# A nanobody against a plant hydroxymethylbilane synthase

Hydroxymethylbilane synthase is an enzyme of tetrapyrrole biosynthesis. The target was a sequence from the flowering-plant group Pentapetalae, possibly a single domain of that enzyme. Its binding site comprised a face of β-strands, a flanking helix and the adjoining loops.

Target sequence: MNYGKLPSFINHEETRLAIACERAFLEKLNGSCRTPIAGYACKDKDGNCMFKGLVASPDGTRVLETSRKGSYDFEDMVSMGRDAGEKLLSRAGPGFFDS

Starting nanobody, a VHH of 122 residues: QVQLVESGGGVVQAGGSLRLSCAASGSSFIIRVDAWYRQAPGNVRRLVAAIEVIDGYTNYEDSVRGRFTISRDNAENTVSLQMNSLKPEDTAIYYCNVLFYDLESGKLGFSWGQGTQVTVSS

In silico complex, binder last:
């Protein structure tokens, strides 16, 4: 799949929205647990937001991940990040974040 | 895939300092989070410190907060752990770890280095 690759092109609003989505995800999972959490939001070829999220257990042996797709606008992307974070937190259950 | 090479481990007296480095190499990936884990003899591996690549947000285990500093050189894809005021309890194998987006598969990945020994003697 060949998407537009303009490496010198900077879209400040597109980047701000991606970061907002990723932060919404991180904030839902950022609690008393100290573990790596990553989200990645980007625009696909149709102009939609693609989001991938991942959280690892504190010992790094277990990984949970999820994905979302939706509109590339602030409200949908923040909601998308939050929803993804809530989903992973729910799947994690009581023992996932214990060392 | 991502290949990680740690360096900077060794033997040091209590109260001393060490700086660990981890260089990431490979193609078609974007690092999202760098982390250091450690595993003491007879114990499980656990997170020591992590840094988010985009905004530099850091997270530390309580026992190292104020003594260890994680930092990243984005141009060189290198993460470092500055370890000050070392204690015998810090003795462990330290592992570099990355969370990355694999551009070829379109998935997030989770990769480990081989580990570097840190020994703190009294």
């Amino acid at each position: 799949m060949n998407y537009g690759k303009l490496p010198s092109f900077i879209n400040h609003e597109e980047t701000r929205l991606a970061i907002a989505c990723e932060r919404a995800f991180l904030e839902k999972l950022n609690g008393s647990c100290r573990t790596p959490i990553a989200g990645y939001a980007c625009k696909d070829k149709d102009g939609n937001c693609m989001f991938k999220g991942l959280v690892a257990s504190p010992d790094g042996t277990r990984v949970l991940e999820t994905s979302r797709k939706g509109s590339y606008d602030f409200e949908d992307m923040v909601s998308m990040g939050r929803d993804a974070g809530e989903k992973l937190l729910s799947r994690a259950g009581p023992g996932f974040f214990d060392s | 895939q991502v290949q990680l090479v740690e360096s900077g481990g060794g033997v040091v007296q209590a109260g001393g300092s060490l700086r660990l480095s981890c260089a990431a190499s490979g193609s078609s990936f974007i690092i999202r989070v760098d982390a250091w884990y450690r595993q003491a003899p007879g114990n499980v591996r656990r997170l020591v410190a992590a840094i988010e690549v985009i905004d530099g947000y850091t997270n530390y285990e309580d026992s190292v907060r104020g003594r260890f500093t994680i930092s990243r050189d984005n141009a060189e894809n290198t993460v470092s752990l500055q370890m000050n005021s070392l204690k015998p309890e810090d003795t462990a194998i330290y592992y570099c770890n990355v969370l990355f987006y694999d551009l070829e598969s379109g998935k997030l990945g989770f990769s480990w280095g081989q580990g570097t020994q840190v020994t703190v003697s009294s």

Residues are numbered sequentially along each chain, not by an antibody scheme. All structures and binding effects described here were computed, not measured. Each mutant was made from the incumbent, the best design up to that point, and compared with it.

## CDR2 and the centre of the strand face

The first mutation, Y57K, replaced a CDR2 tyrosine that had no persistent contact with the target. It was predicted to be advantageous, and the mutant became the incumbent. The lysine found no lasting partner either, so the contacts did not explain the gain.

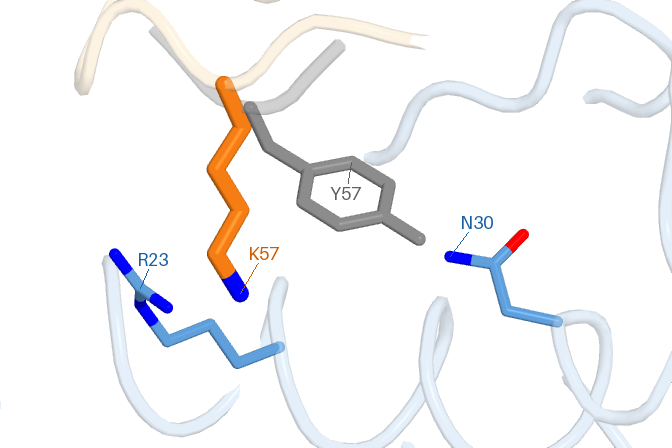
Y57K and target residues R23 and N30, with the old side chain in gray, the new one in orange and the target in blue. These views use one predicted model apiece and draw its polar contacts as dashes; some don't hold up in repeat predictions, and the text doesn't count them.

L99R altered a CDR3 leucine that rested against the target's P36, I37, A38 and L54. The calculation strongly disfavored it. The arginine hydrogen-bonded to the backbone of target I37 and still touched A38, but the pose shifted. Although new contacts formed elsewhere, binder I30, R32 and Y37 lost their packing against target Y40, A38 and P36, respectively. A long, charged side chain probably fitted poorly on this nonpolar patch.

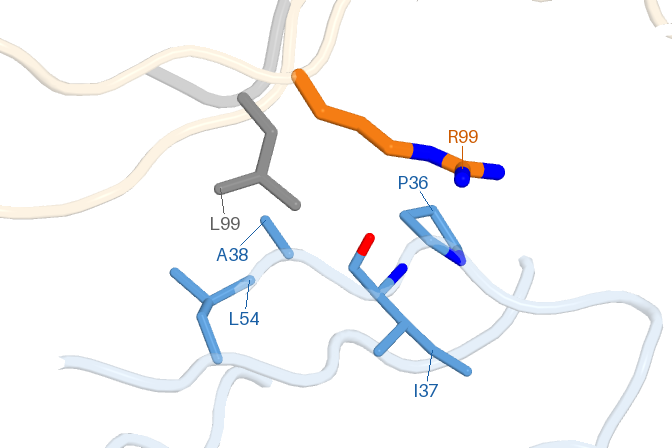
L99R with target residues P36, I37, A38 and L54.

In CDR2, D55W exchanged an aspartate that formed a salt bridge with R23 of the target helix. This was predicted to be severely damaging, and the complex could no longer be modelled with confidence. Tryptophan cannot supply the negative charge, and its bulk may also have been hard to accommodate beside the helix.

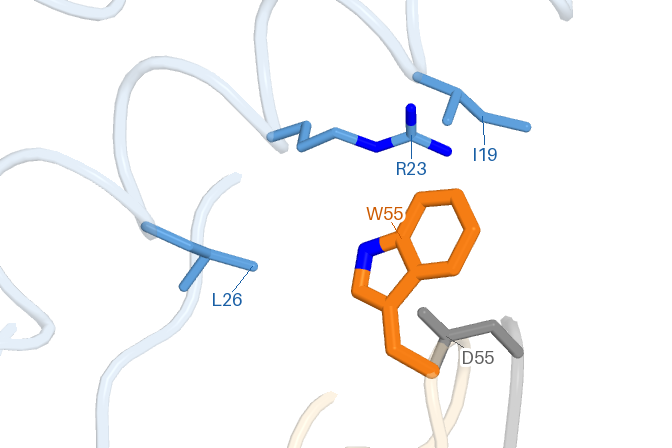
D55W with target residues I19, R23 and L26.

## CDR1 and CDR3 across the strands

The next mutant combined R32Y and G106R. Binder R32 had formed a salt bridge with target E22 and lain against A38 and Y40, while the backbone of binder G106 had hydrogen-bonded to target K52. The pair was heavily disfavored by the calculation, which gave no reliable binding geometry. Loss of the salt bridge was a plausible cause, but this mutant could not separate the two mutations.

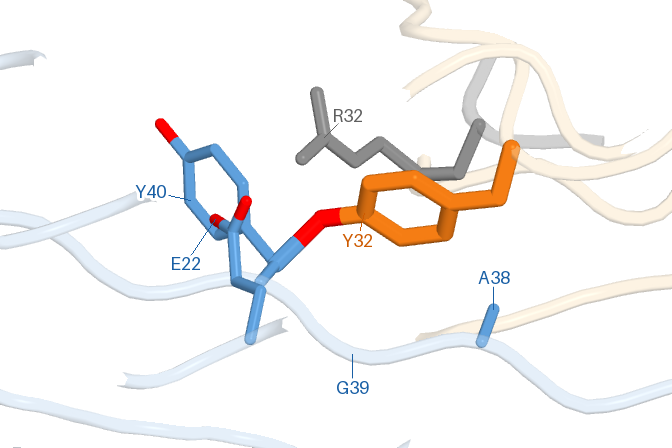
R32Y with target residues E22, A38, G39 and Y40.

Y101E and F110P together replaced two aromatic residues of CDR3. The tyrosine had leaned on target Y40, and the phenylalanine had covered target P36, A56, G60 and V63. The predicted damage was large, and the nanobody's placement became uncertain. Either the loss of aromatic surface or the backbone constraint imposed by proline could have been responsible.

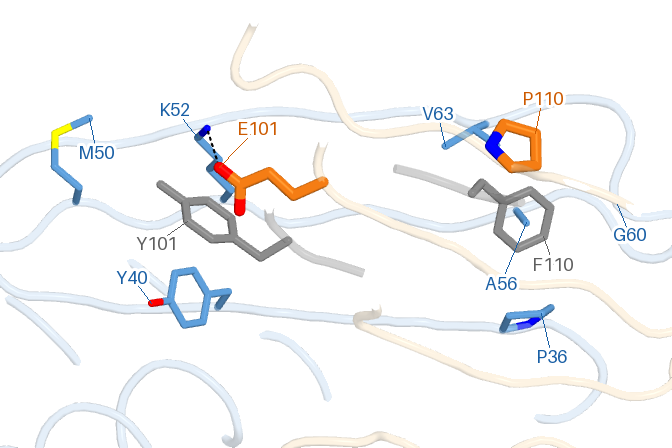
Y101E and F110P with target residues P36, Y40, M50, K52, A56, G60 and V63.

L108T shortened a CDR3 leucine that lay across the target strand at K52, G53 and L54. It too was predicted to be highly damaging, leaving no dependable model of the complex. Because glycine has no side chain, target G53 leaves room for a binder residue to lie close to the strand. Threonine was probably too short and polar to fill that space.

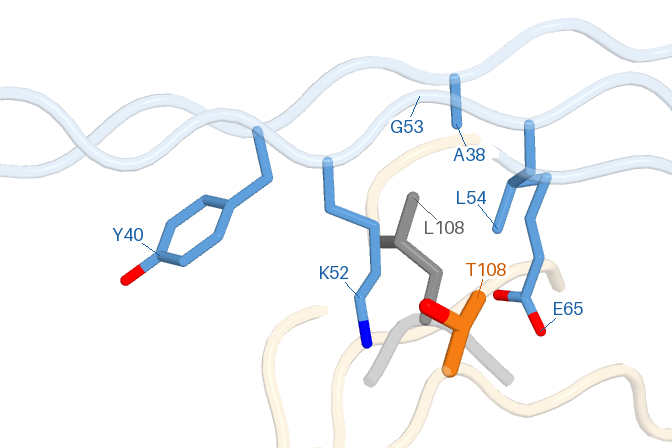
L108T with target residues including K52, G53 and L54.

L99I changed the branching of the leucine that sat on target P36, I37, A38 and L54. The calculation strongly favored this mutant, which became the incumbent with Y57K retained. The isoleucine kept those contacts except for I37. Binder V33 gained packing against target A38, and binder N59 a hydrogen bond to the backbone of target R34, although binder R65 came near that like-charged arginine. Binder G106 lost its hydrogen bond, and F110 left target P36. Isoleucine probably suited the patch by preserving its nonpolar character while letting neighboring residues settle differently.

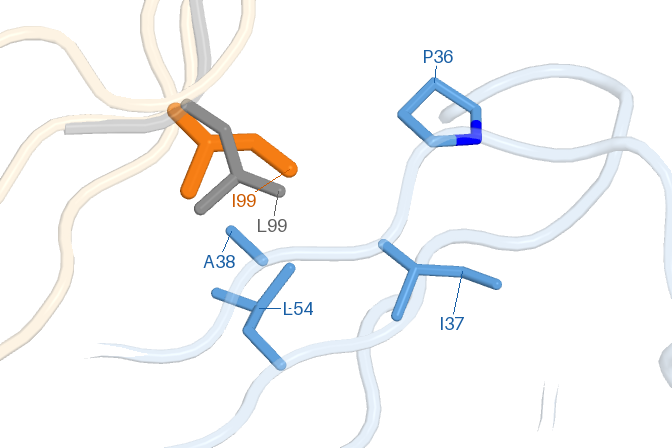
L99I with target residues P36, I37, A38 and L54.

## The rim of the interface

S27D and G106M were made together. The CDR1 serine had no stable target contact, and the CDR3 glycine by then only grazed target K52. The pair was predicted to be tolerated, and the incumbent stayed. The aspartate remained unengaged and the methionine merely brushed target M50 and K52, so both positions appeared peripheral.

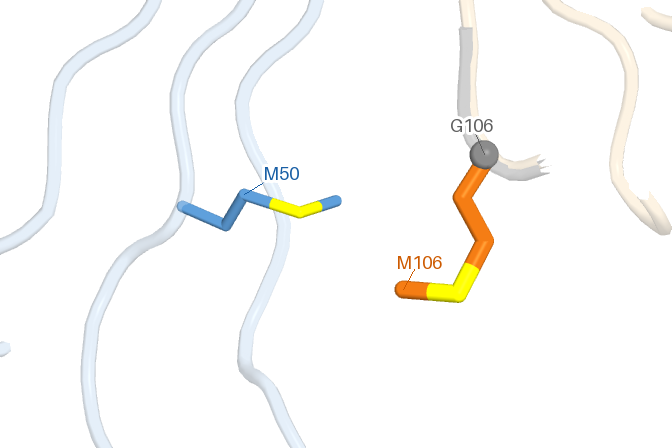
G106M with target residue M50.

I54V trimmed a CDR2 isoleucine that had touched target I19 in the starting design but had no steady partner in the incumbent. The calculation was indifferent, and the mutation was not kept. The valine did reach target I19, but this small nonpolar contact apparently added little.

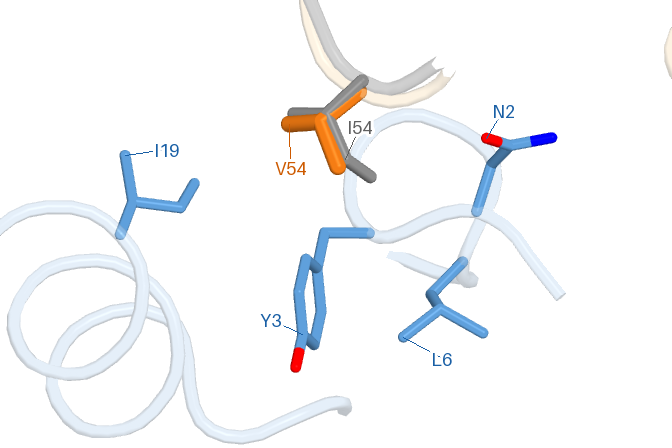
I54V with target residues N2, Y3, L6 and I19.

G106R was then made alone, at the glycine that skimmed target K52. It was predicted to be tolerated without benefit and was set aside. The arginine likewise made only glancing contact with that lysine. This pointed to R32Y as the likelier problem in the earlier pair, though the background had since changed and binder G106 had already lost its hydrogen bond.

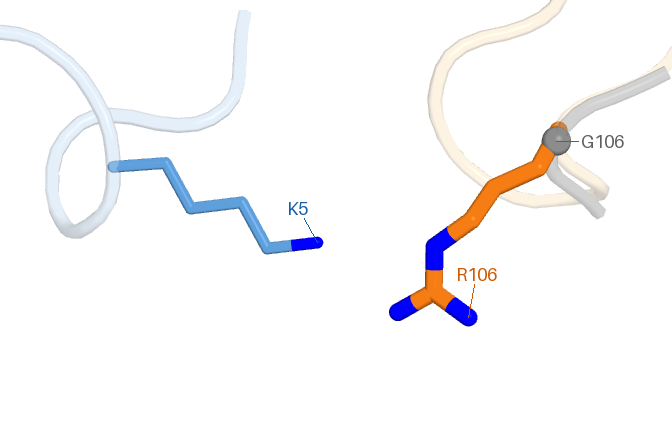
G106R with target residue K5.

G26D and F29I altered two CDR1 residues, neither in sustained contact with the target. The mutant was computed to be about equal to the incumbent, which remained. Neither replacement engaged the target, consistent with this stretch of the loop lying outside the binding surface.

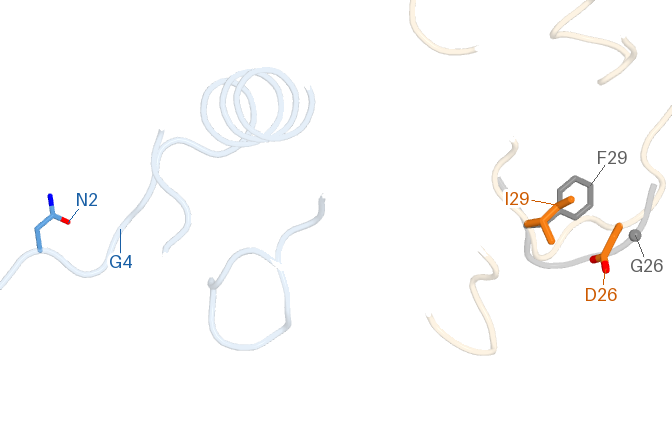
G26D and F29I with target residues N2 and G4.

## The two edges of the strand face

Y101T put a small polar residue in place of the CDR3 tyrosine that rested on target Y40. The calculation disfavored it by a wide margin. The threonine still touched Y40, and binder L108 gained contact with that ring, but binder I30 lost it. Binder R32 also lost a hydrogen bond to the backbone of target G39. The tyrosine may therefore have helped hold CDR1 in position as well as making its own contact.

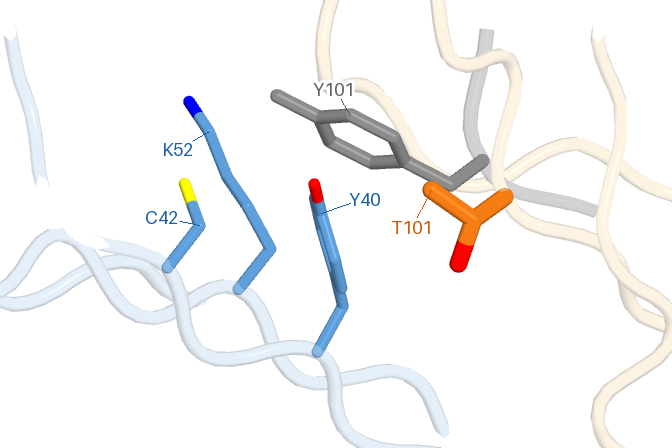
Y101T with target residues Y40, C42 and K52.

Y101R placed a longer, charged side chain at the same position against target Y40. This was also predicted to be very damaging. The arginine both packed against Y40 and hydrogen-bonded to it, yet binder I30 again lost that ring, and binder N59 lost its bond to the backbone of target R34. An added hydrogen bond apparently could not replace the support of an aromatic ring.

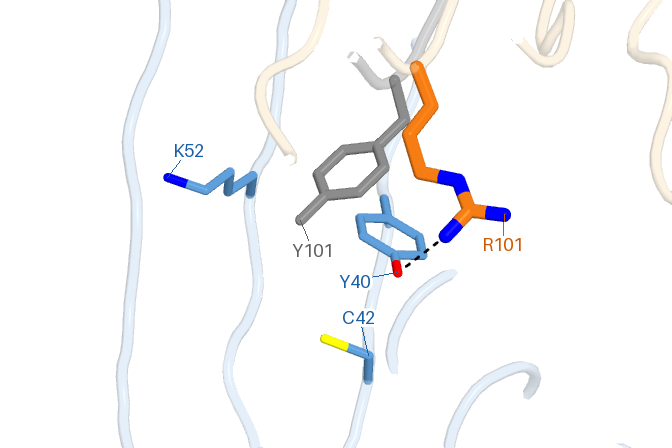
Y101R with target residues Y40, C42 and K52.

E52N and F110Q changed opposite sides of the interface. The CDR2 glutamate had only lightly touched target L26 and I37, while the CDR3 phenylalanine had covered target A56, G60 and V63. The pair was predicted to be highly advantageous and joined Y57K and L99I in a new incumbent.

Binder N52 lay against target L26 and hydrogen-bonded to the backbone of I37, and binder Q110 bonded to the backbone of target G60. CDR2 also engaged the helix more closely: binder I54 touched target L26 and made a backbone hydrogen bond to R23, and binder D55 bonded to target N30. In exchange, binder Y37 and I99 left target P36, and binder N59 lost its bond to the backbone of target R34. Neutral amides can pair with exposed backbone groups without burying a charge, which may explain the gain, but neither mutation was tested alone.

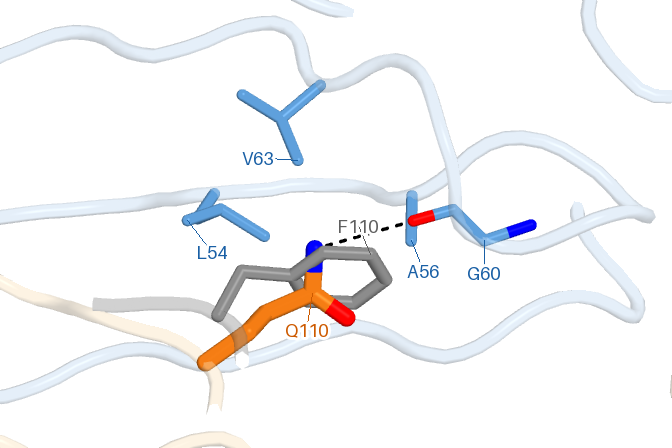
F110Q with target residues L54, A56, G60 and V63.

## CDR3 and its neighboring loops

L108K introduced a charge at the leucine spanning target K52, G53 and L54. The calculation strongly disfavored it and could not place the nanobody reliably. Lysine had the length that threonine lacked, but would have brought a positive charge near target K52. Both results suggested a need for nonpolar bulk here.

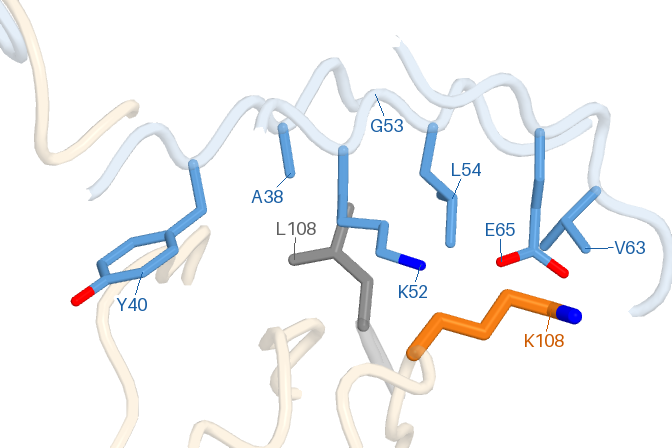
L108K laid onto the earlier design's pose, with target residues including K52, G53 and L54.

V33L and Y101L formed the next mutant. The CDR1 valine had touched target A38, and the tyrosine now contacted both Y40 and M50 of the target. Together they were predicted to be severely damaging, with no trustworthy arrangement of the complex. A larger residue may have crowded target A38, or leucine may have been a poor substitute for the ring; the effects were not separated.

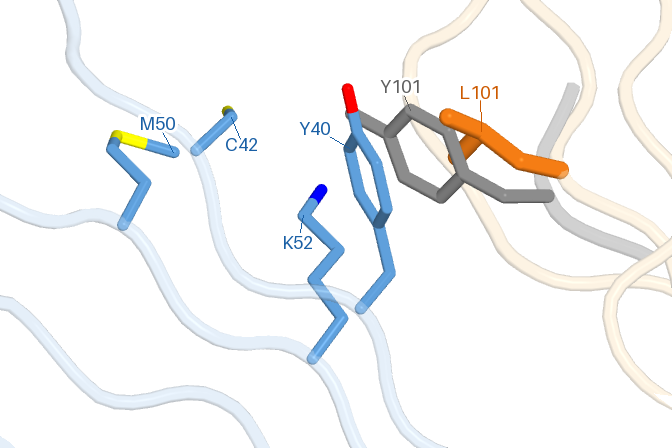
Y101L with target residues Y40, C42, M50 and K52.

L103S replaced a CDR3 leucine that just brushed target Y40. The change was predicted to be tolerated, and the incumbent was retained. Serine made no steady contact, suggesting that the leucine's light touch had contributed little.

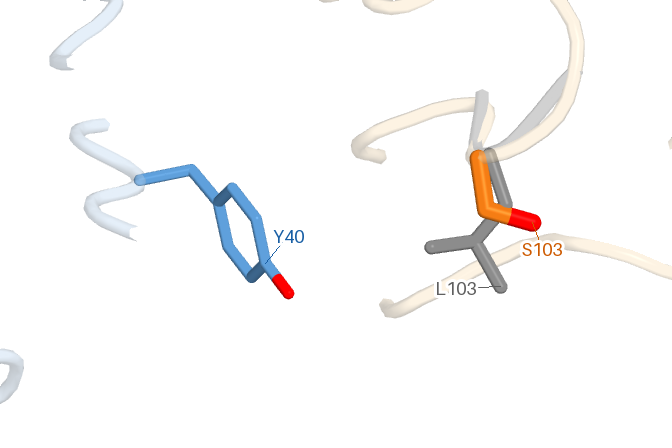
L103S with target residue Y40.

I54V was made again, now that the isoleucine lay against target R23 and L26 and its backbone hydrogen-bonded to R23. Once more the calculation showed no real preference, and isoleucine stayed. Valine kept the hydrogen bond and the L26 contact and also touched target E22. A backbone bond does not require a particular side chain, which probably helped make the two similar residues interchangeable.

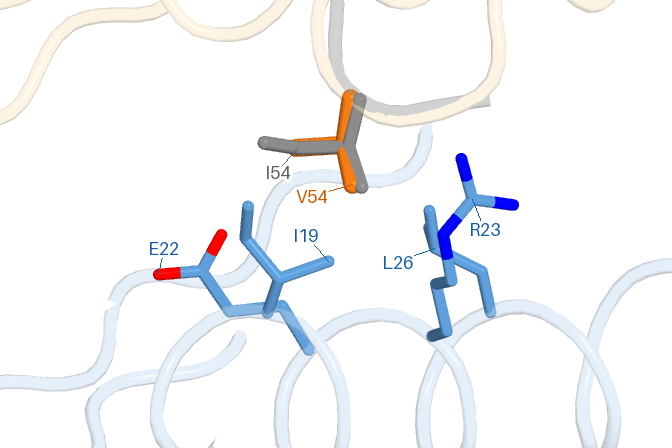
I54V with target residues I19, E22, R23 and L26.

Y101K substituted lysine for the tyrosine bridging target Y40 and M50. It was disfavored by the calculation. The lysine kept only the Y40 contact, and binder L108 gained contact with target A38 and Y40. In CDR1, binder I30 and V33 came away from target Y40 and A38, and binder R32 lost its bond to the backbone of target G39. As with threonine and arginine, removing the ring seemed to loosen CDR1.

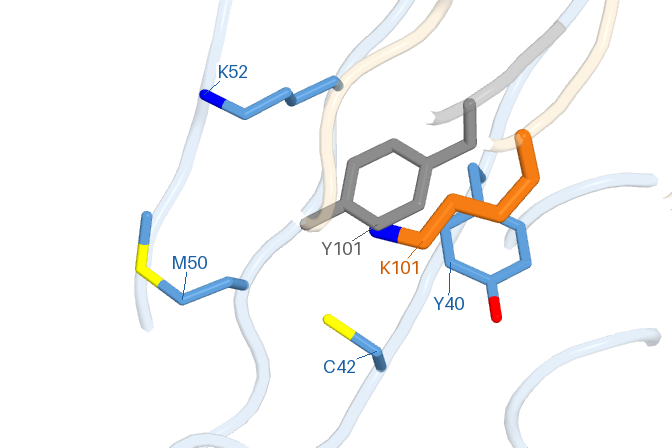
Y101K with target residues Y40, C42, M50 and K52.

## What the target wants from a binder

The best design carried E52N, Y57K, L99I and F110Q. It was predicted to be far better than the starting nanobody, and its interface was modelled with confidence.

Final sequence: QVQLVESGGGVVQAGGSLRLSCAASGSSFIIRVDAWYRQAPGNVRRLVAAINVIDGKTNYEDSVRGRFTISRDNAENTVSLQMNSLKPEDTAIYYCNVIFYDLESGKLGQSWGQGTQVTVSS

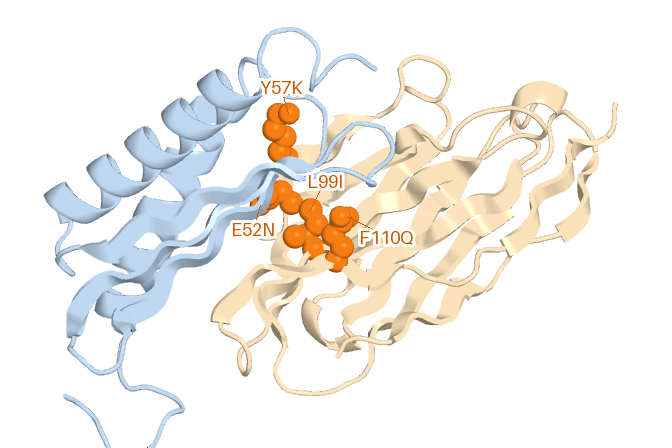
The final complex, with the target in pale blue, the binder in pale orange and the side chains that differ from the start as orange spheres.

On the strand face, the predictions favored nonpolar side chains of particular shapes: isoleucine at binder position 99 over target A38 and L54, and leucine at 108 across target K52, G53 and L54. They also favored tyrosine at 101, which met target Y40 and M50 and appeared to support binder I30 and R32.

Around this core, they favored polar partners. Binder R32 paired with target E22, and binder D55 met target R23 at the start and N30 at the end. The amides N52 and Q110, favored as a pair, reached the backbone of target I37 and G60. Lysine was preferred to tyrosine at binder 57 for unclear reasons, although it eventually lay against target N30. Framework contacts, including binder D62 with target R34, completed the interface but were not tested.

The calculations argued against arginine at binder position 99, polar or charged residues at 108, loss of the ring at 101 and tryptophan at 55. R32Y, V33L and F110P were suspect, but appeared only in disfavored pairs. Binder positions 26, 27, 29, 54, 103 and 106 accepted the substitutions described as tolerated, with no predicted gain.